A minibinder against a VCBS repeat-containing protein

The starting design is an arginine-rich helical minibinder of 81 residues, set against a VCBS repeat-containing protein from Deinococcus radiodurans. All structures here are computed, and every outcome comes from comparing predicted interfaces, with nothing measured.

Target sequence: MCPMRKALQAMVCTVLLSGLAGAQQVVMDTRKFYNPIELSANQQARILREVRAFTGTKPCGNGEVRDEIKGSFTRAGAKQTAYLVMLCDTFEAVPMRTDYGRLVVYEGGRIVRVVKNIGDSIGNVGDLNLDGVDDLLFLAAFGPQMGEFSENASVVTLAGGTFRTFLDLSEAFLDTCDSGKANSSISAHRVTVQKGVRPLFTDTLYLANCNARSSFRPGVQRRIWSDVK

Starting design: RRERFRRFLAELMELLQRASRRRSIDAEDIEELFQYLRLLYRSGRRGLFYRFRRALRRFLRKYGLFDRFRRFFRRYEFRLD

A model of the two together, with the target as the first chain:
């Protein structure tokens, strides 16, 4: 519906439509490179000891504390720190479903929540459903195996002692470049959200060649209503 | 920062290649680490980095190489524990 119907007016309509859809915040972008953050050895040892005691987990090899995020994860207005803790290093020797990983929420120096069966990394994505509680991104890594590496993404809330999923995205990242396949590639996703009682996600696929210098090109884009479970 | 992380990976790969030439190291063990390093150099995913760190720790423990790599890791503020 651009009645003047010139190429310039078509461009203006396209820009305006993009602008109207552009009031969104970034939830994740799996094109991004990781910058490592390290906790001190004393801090990791203390957290591991406390989480093992809290969960009744006996020592079982080297554990680690991976991610640290700050926010209000369990109730509005809370001042909390969440850690991704791997209680044992034996999970590399066992099937993927054997779960020694924990998301651990601290408040005032004490553990207030522990959640099982989490991913390999976490992030604070802010309050997506406007309930005053910050929501979480989990990325679960798979592989490398047979030259393939992938990540699945989940966006969840812990509000009110719950564990509810807003979004599950399979293969939010996929790298097949060492698989020996002729169509090997890298795919990544940028997900933005329109906040609300039922968040609306926009998922944009990006594709790249296996050349280390190749750039990601945008692919298909789709909108996904949150999967409140 | 991407450039600094890729420099770290390239130097680590060189150090691992040198270590593999001077010791009786199982080829499968070193190839596993190189698979991680190629992926990290290409994509730099955080979950992949954590998996690599654990694989590297296991490798260095198995072959008694922690002391050889300690100064390199200190320079890059890289921690295996």
């Amino acid at each position: 519906m651009c009645p003047m119907r010139k190429a310039l007016q078509a461009m203006v309509c396209t820009v305006l439509l993009s602008g109207l859809a552009g009031a969104q915040q970034v939830v994740m972008d799996t094109r991004k490179f990781y910058n490592p953050i390290e906790l001190s050895a004393n801090q990791q040892a203390r957290i591991l000891r406390e989480v093992r005691a809290f969960t009744g987990t006996k020592p079982c090899g080297n554990g680690e504390v991976r991610d640290e995020i700050k926010g209000s994860f369990t109730r509005a207005g809370a001042k909390q720190t969440a850690y991704l803790v791997m209680l044992c290093d034996t999970f590399e020797a066992v099937p993927m479903r054997t779960d020694y990983g924990r998301l651990v929420v601290y408040e005032g120096g004490r553990i207030v929540r522990v959640v099982k069966n989490i991913g390999d990394s976490i992030g604070n994505v802010g309050d997506l459903n406007l309930d005053g509680v910050d929501d979480l991104l989990f990325l679960a890594a798979f592989g490398p195996q047979m030259g393939e590496f992938s990540e699945n993404a989940s966006v969840v809330t812990l509000a009110g002692g719950t564990f509810r999923t807003f979004l599950d995205l399979s293969e939010a990242f996929l790298d097949t470049c060492d698989s020996g396949k002729a169509n090997s590639s890298i795919s990544a996703h940028r997900v933005t959200v329109q906040k609300g009682v039922r968040p609306l996600f926009t998922d944009t696929l990006y594709l790249a060649n296996c050349n280390a210098r190749s750039s990601f090109r945008p692919g298909v884009q789709r909108r996904i209503w949150s999967d409140v479970k | 920062r991407r450039e600094r992380f890729r420099r770290f990976l390239a130097e680590l790969m060189e150090l691992l290649q040198r270590a593999s030439r001077r010791r009786s190291i199982d080829a499968e063990d070193i190839e596993e680490l190189f698979q991680y390093l190629r992926l990290l150099y290409r994509s730099g995913r955080r979950g992949l980095f954590y998996r690599f760190r654990r694989a590297l720790r296991r490798f260095l423990r198995k072959y008694g190489l922690f002391d050889r790599f300690r100064r390199f890791f200190r320079r890059y503020e890289f921690r295996l524990d």

The binder sits mainly on its second and third helices and the loop between them. Its R38 and R42 reach an acidic patch formed by target D175 and D178, while its R45, R46, R51 and R53 pair with other target carboxylates. Binder L39 and L48 cover target F149, and the first helix rests on target F33. Each variant is built from the best design so far, called the baseline, and compared with it.

The first variant is G44→K + R57→K + R79→K. Loop residue G44 shares a backbone hydrogen bond with target Y34, while R57 in helix 3 and R79 in the tail only graze the target. Against the baseline, predicted binding is about equivalent, and the swaps are dropped. K44 lies against target F33 and Y34 and hydrogen-bonds to N35, perhaps making up for the lost backbone bond. The other lysines make little or no contact.

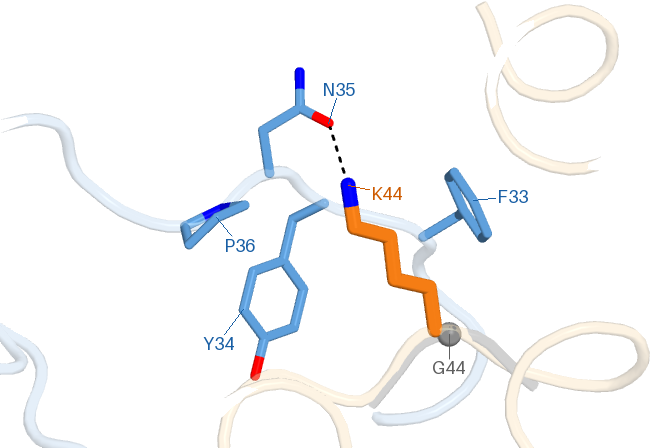
G44→K beside target F33, Y34 and N35, with the old residue gray, the new side chain orange and the target blue. These views use one predicted model apiece and draw its polar contacts as dashes; the text goes by what most predictions agree on, which may be fewer bonds.

In G44→V + G47→K + F49→Y, the same glycine changes along with two residues of helix 3: G47, which skims target D120, S121, A141 and E151, and F49, which rests on target Y34 and P36. As far as predicted binding goes, the combination is highly detrimental. No reliable complex emerges. Crowding where the glycines stood is possible, but there are no contacts to confirm it.

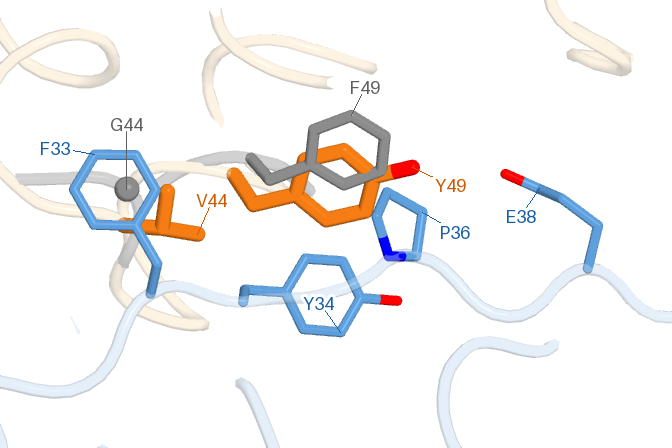
G44→V + F49→Y laid onto the baseline pose, near target F33, Y34 and P36.

R42→H + R46→L + A55→N replaces the helix 2 arginine paired with target D175 and D178, and the helix 3 arginine held by target D67 and the I122 backbone. Binder A55 has no regular partner. Relative to the baseline, the swaps seem to disfavor the modelled complex. H42 now meets target R213, L46 lies on target Y34, P36 and S121, and N55 brushes target F91. The lost salt bridges are the likely cost.

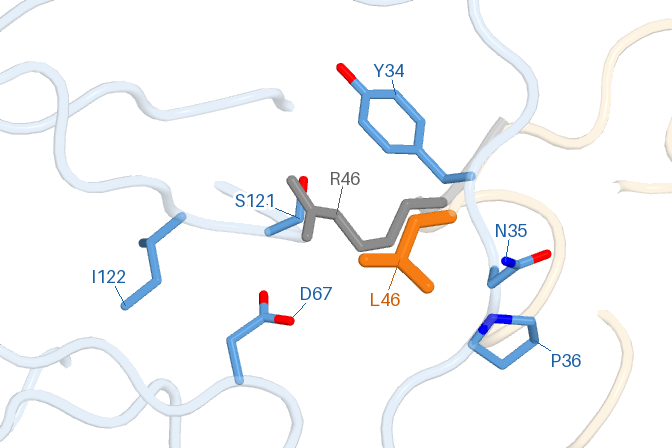
R46→L among target Y34, P36, D67, S121 and I122.

In R6→H + Y41→A + R54→Y, binder R6 touches target F33 and Y41 scarcely reaches it. R54, in helix 3, lies on target D89 and F91, near the like charge of target R66. Evaluated for predicted binding, the variant is neutral and is not kept. H6 adds a hydrogen bond to target R213, and Y54 covers target D89, F91 and E92. Any relief of repulsion may be offset by binder R46 losing its bond to target I122.

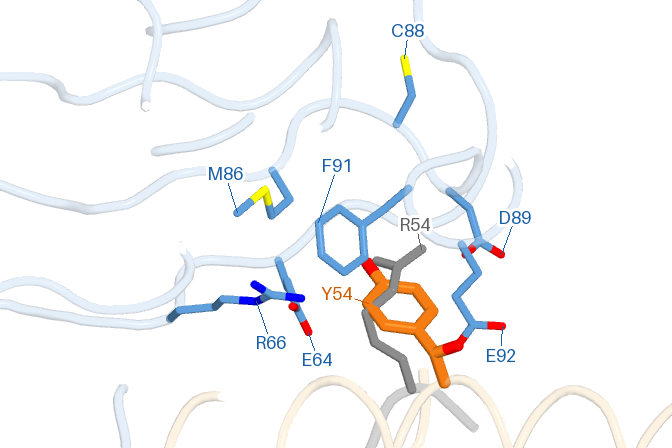
R54→Y near target R66, D89, F91 and E92.

F49→Y + Y50→W + R54→L revisits two helix 3 positions and adds Y50, which lies along target R66 and hydrogen-bonds to D67. The prediction is roughly level with the baseline, which stays. Y49 retains target P36, W50 leans on target E64 and R66, and L54 makes only glancing contact. A larger ring may compensate for the missing hydrogen bond. Tolerance of Y49 here also casts suspicion on the glycine swaps in the second variant.

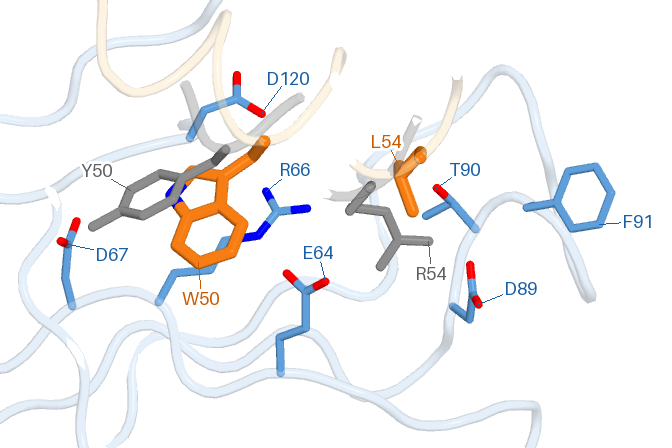
Y50→W + R54→L near target E64, R66, D67, D89 and F91.

R1→S + G44→P + E77→G alters the first residue, which touches target N35, the loop glycine bonded to target Y34, and a tail glutamate with no lasting contact. For predicted binding the set is beneficial, and it becomes the baseline. P44 settles against target F33, while S1 and G77 hardly meet the target. In the tail, F78 gains target P36 and R79 gains a backbone hydrogen bond with target E38. Proline may stiffen the loop, and removing the glutamate may let the tail approach an acidic surface, but the contributions cannot be separated.

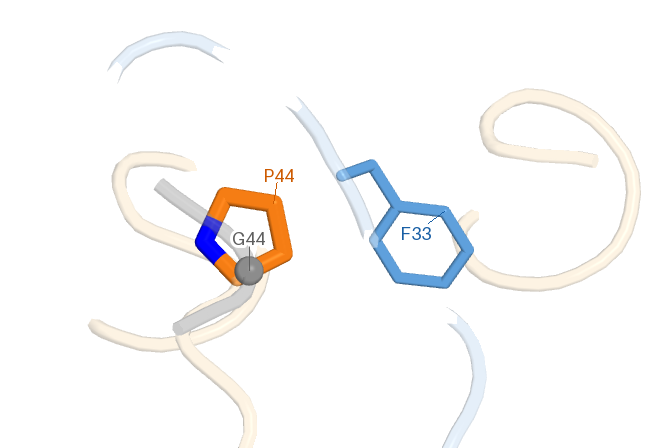
G44→P beside target F33.

Next comes Q35→A + L39→V + R54→K. In the new baseline, Q35 of helix 2 has no stable partner, L39 touches target P144, F149 and D175, and R54 pairs with target D89. The swaps seem to favor complex formation in the prediction, and all three are carried forward. K54 forms salt bridges with target D89 and D99, V39 keeps target F149 and D175, and A35 skims target P144. The added charge pairing plausibly outweighs the hydrogen bonds lost by binder S43 and R51, although the smaller helix 2 residues may also help.

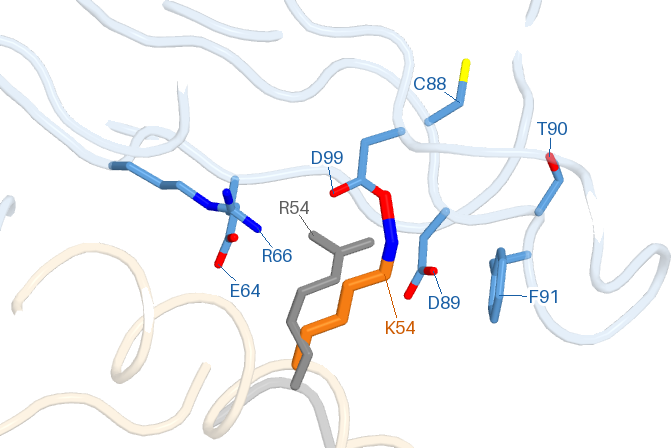
R54→K near target D89, F91 and D99.

S43→D + L48→A + D81→N changes a loop serine resting on target F173, a helix 3 leucine on target F149, and the free last residue. The computed verdict on binding is unfavorable. D43 and A48 keep those partners and N81 reaches target E64, but binder V39 and R42 lose target D175 and I186, respectively. Aspartate may be unwelcome near the acidic patch, and alanine probably covers the aromatic ring less well.

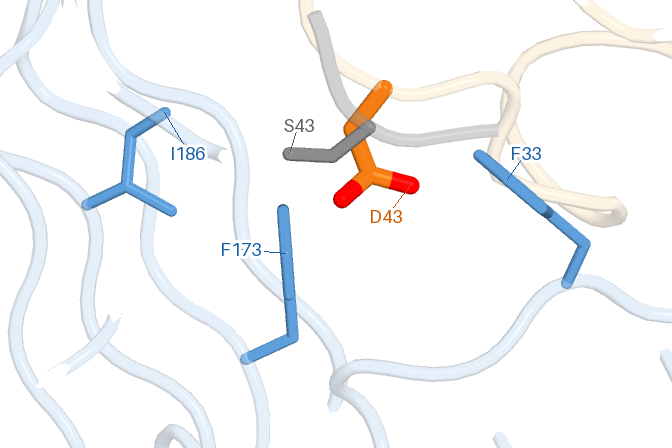
S43→D near target F33, F173 and I186.

R42→H + L48→W + Y50→E involves the arginine at the acidic patch, the leucine on target F149, and the tyrosine, which now hydrogen-bonds to target D67 and the backbones of I37 and R66. Predicted binding is far worse than the baseline's, and the binder finds no dependable placement. Likely causes include the lost salt bridges, a bulky indole, and a carboxylate brought close to target D67.

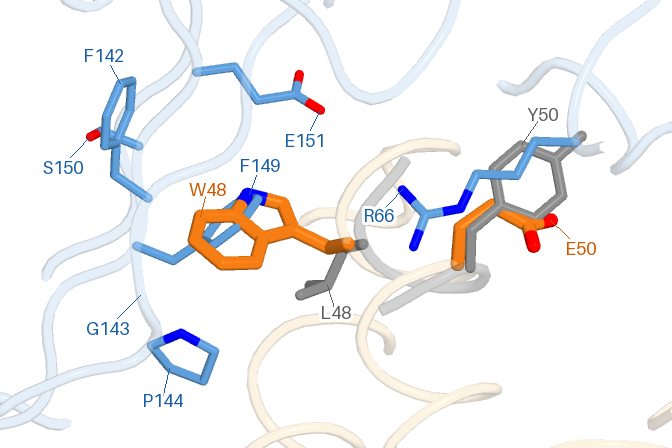
L48→W + Y50→E laid onto the baseline pose, near target R66, P144 and F149.

In R2→L + P44→F + R51→W, binder R2 bonds to the backbone of target R31, and P44 touches target F33. R51, in helix 3, pairs with target D120 and bonds to the A141 backbone. Where binding is concerned, the expected effect is severely detrimental. The complex is too uncertain for contacts to be read. Tryptophan cannot replace the salt bridge, and any loop rigidity supplied by proline would also go.

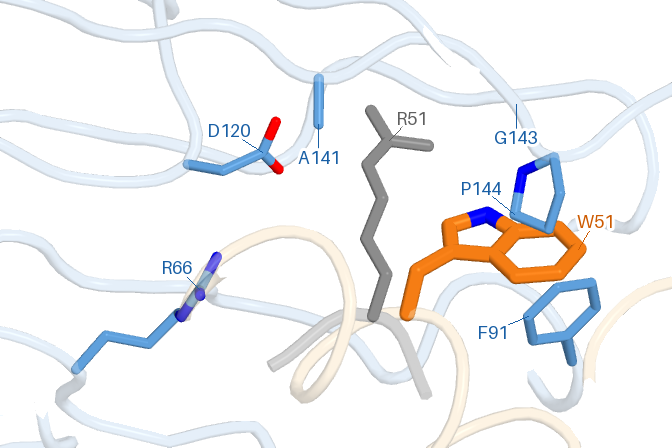
R51→W near target D120, A141 and G143.

R45→N + R53→Y + R79→N removes three arginines. Loop residue R45 lies against target F149 and F173, pairs with E151 and bonds to the backbones of T30 and K32. Binder R53 bridges target E38 and E64, and R79 holds the tail at target E38 and A41. Relative to the baseline, the swaps strongly disfavor the predicted complex. N45 still reaches target F149 and E151, but without the salt bridge or backbone bonds, and neither Y53 nor N79 stays in contact. Asparagine seems to lack the reach and charge that the site at position 45 accommodates.

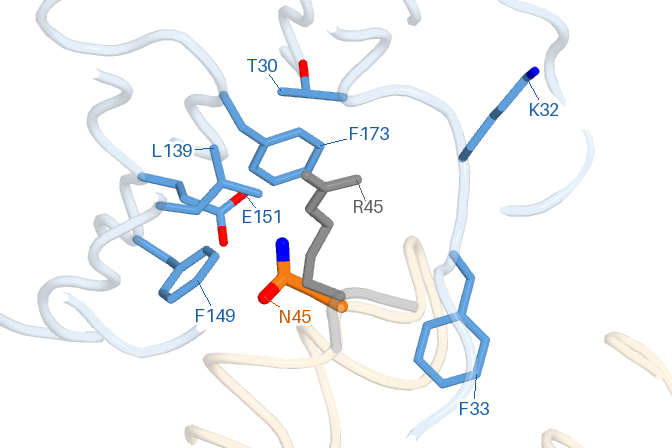
R45→N among target T30, K32, F149, E151 and F173.

G47→R + Y50→F + R53→K lies wholly in helix 3, at the glycine close to target D120 and S121, the tyrosine bonded to target D67, and the arginine between target E38 and E64. The computed assessment of binding is very unfavorable. The binder shifts, with R47 pairing with target E64 but sitting near the positive R66. F50 keeps only target P36, and K53 has no steady partner. Bulk at position 47 and the missing hydroxyl may both displace the helix, so lysine itself cannot be judged.

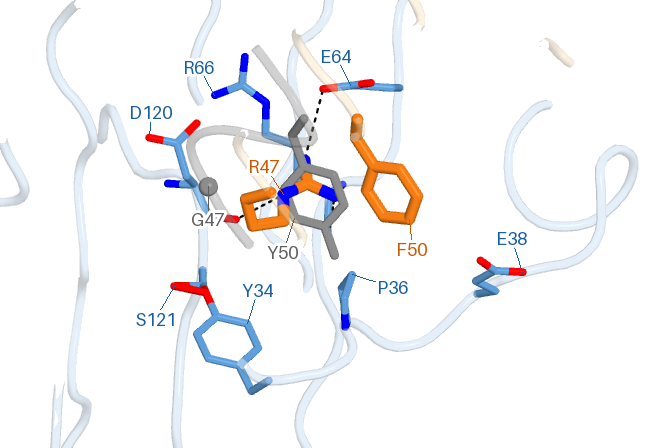
G47→R + Y50→F near target P36, E64, R66 and D120.

R42→Q + Y50→L + R53→L changes that tyrosine again, together with the arginines paired with target D175 and D178 and with target E38 and E64. Against the baseline, the prediction is much worse, with no trustworthy bound arrangement. These uncharged replacements presumably release polar anchors on both helices at once.

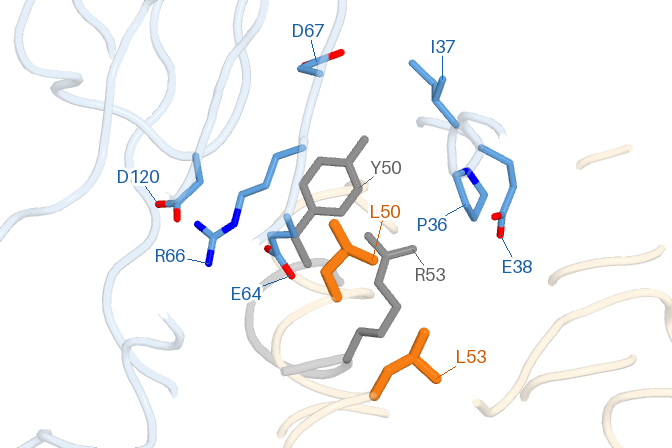
Y50→L + R53→L near target E38, E64, R66 and D67.

In L48→A + R51→L + K54→D, the leucine covers target F149, the arginine pairs with target D120, and the lysine bridges target D89 and D99. As far as modelled binding goes, the set is strongly detrimental, and no clear binding mode remains. A reasonable inference is that aspartate repels the lysine's former partners, compounding the loss of the arginine's salt bridge.

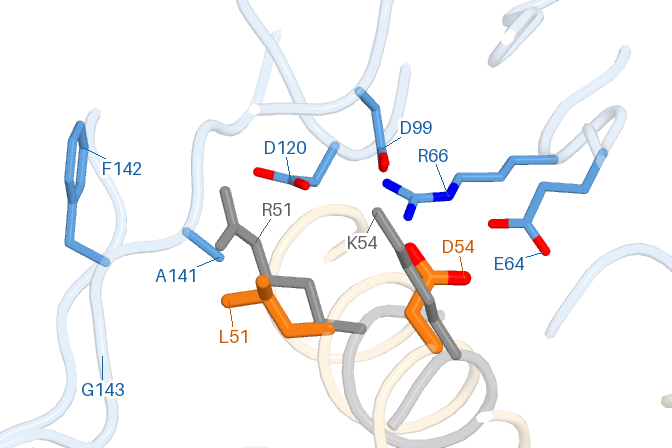
R51→L + K54→D laid onto the baseline pose, near target D99, D120 and A141.

F49→A + R53→V + K54→L replaces the ring on target P36 and the basic residues facing target E38, E64, D89 and D99. Relative to the baseline, it seems to disfavor predicted complex formation heavily, leaving the binder's position unresolved. Since leucine at position 54 is tolerated in an earlier background, the swaps at 49 and 53 are the likelier causes.

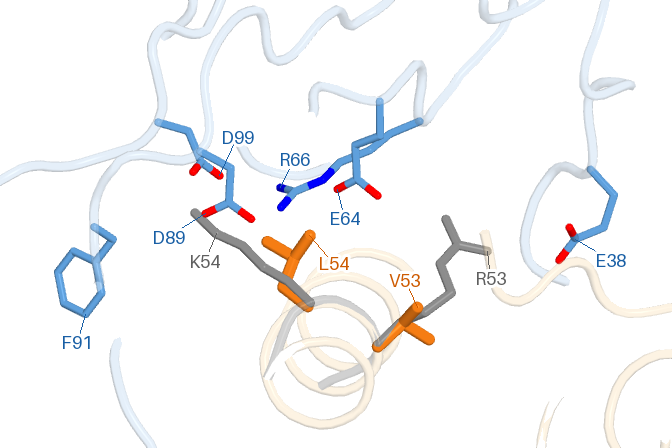
R53→V + K54→L laid onto the baseline pose, near target E38, E64, D89 and D99.

The best design overall carries R1→S + Q35→A + L39→V + G44→P + R54→K + E77→G. It is predicted to bind far better than the starting design, and its interface is modelled with confidence.

Final design: SRERFRRFLAELMELLQRASRRRSIDAEDIEELFAYLRVLYRSPRRGLFYRFRKALRRFLRKYGLFDRFRRFFRRYGFRLD

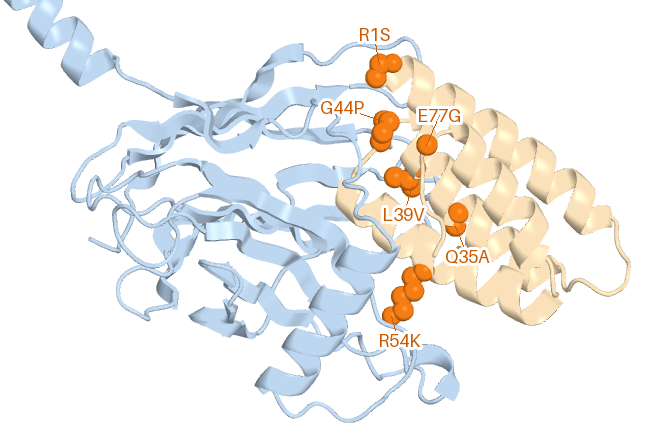
The whole final complex, with the target pale blue, the binder pale orange and the side chains that differ from the start as orange spheres.

The predictions favor a binder that meets this target's scattered carboxylates with long, positive side chains: R38 and R42 at the patch of target D175 and D178, R45 at target E151, R46 at target D67, R51 at target D120, and R53 at target E38 and E64. Position 54 is more tolerant, though lysine there reaches both target D89 and D99. Nonpolar contacts complete the interface, with binder V39 and L48 on target F149, P44 on target F33, and F49 and F78 on target P36. Position 50 appears to suit an aromatic residue with a polar group, tyrosine or possibly tryptophan.

Because the swaps come in groups, these preferences remain inferences. The predictions argue against stripping the anchoring arginines, placing acids at binder positions 43, 50 or 54, cutting L48 or F49 down to alanine, and putting a long side chain in place of G47.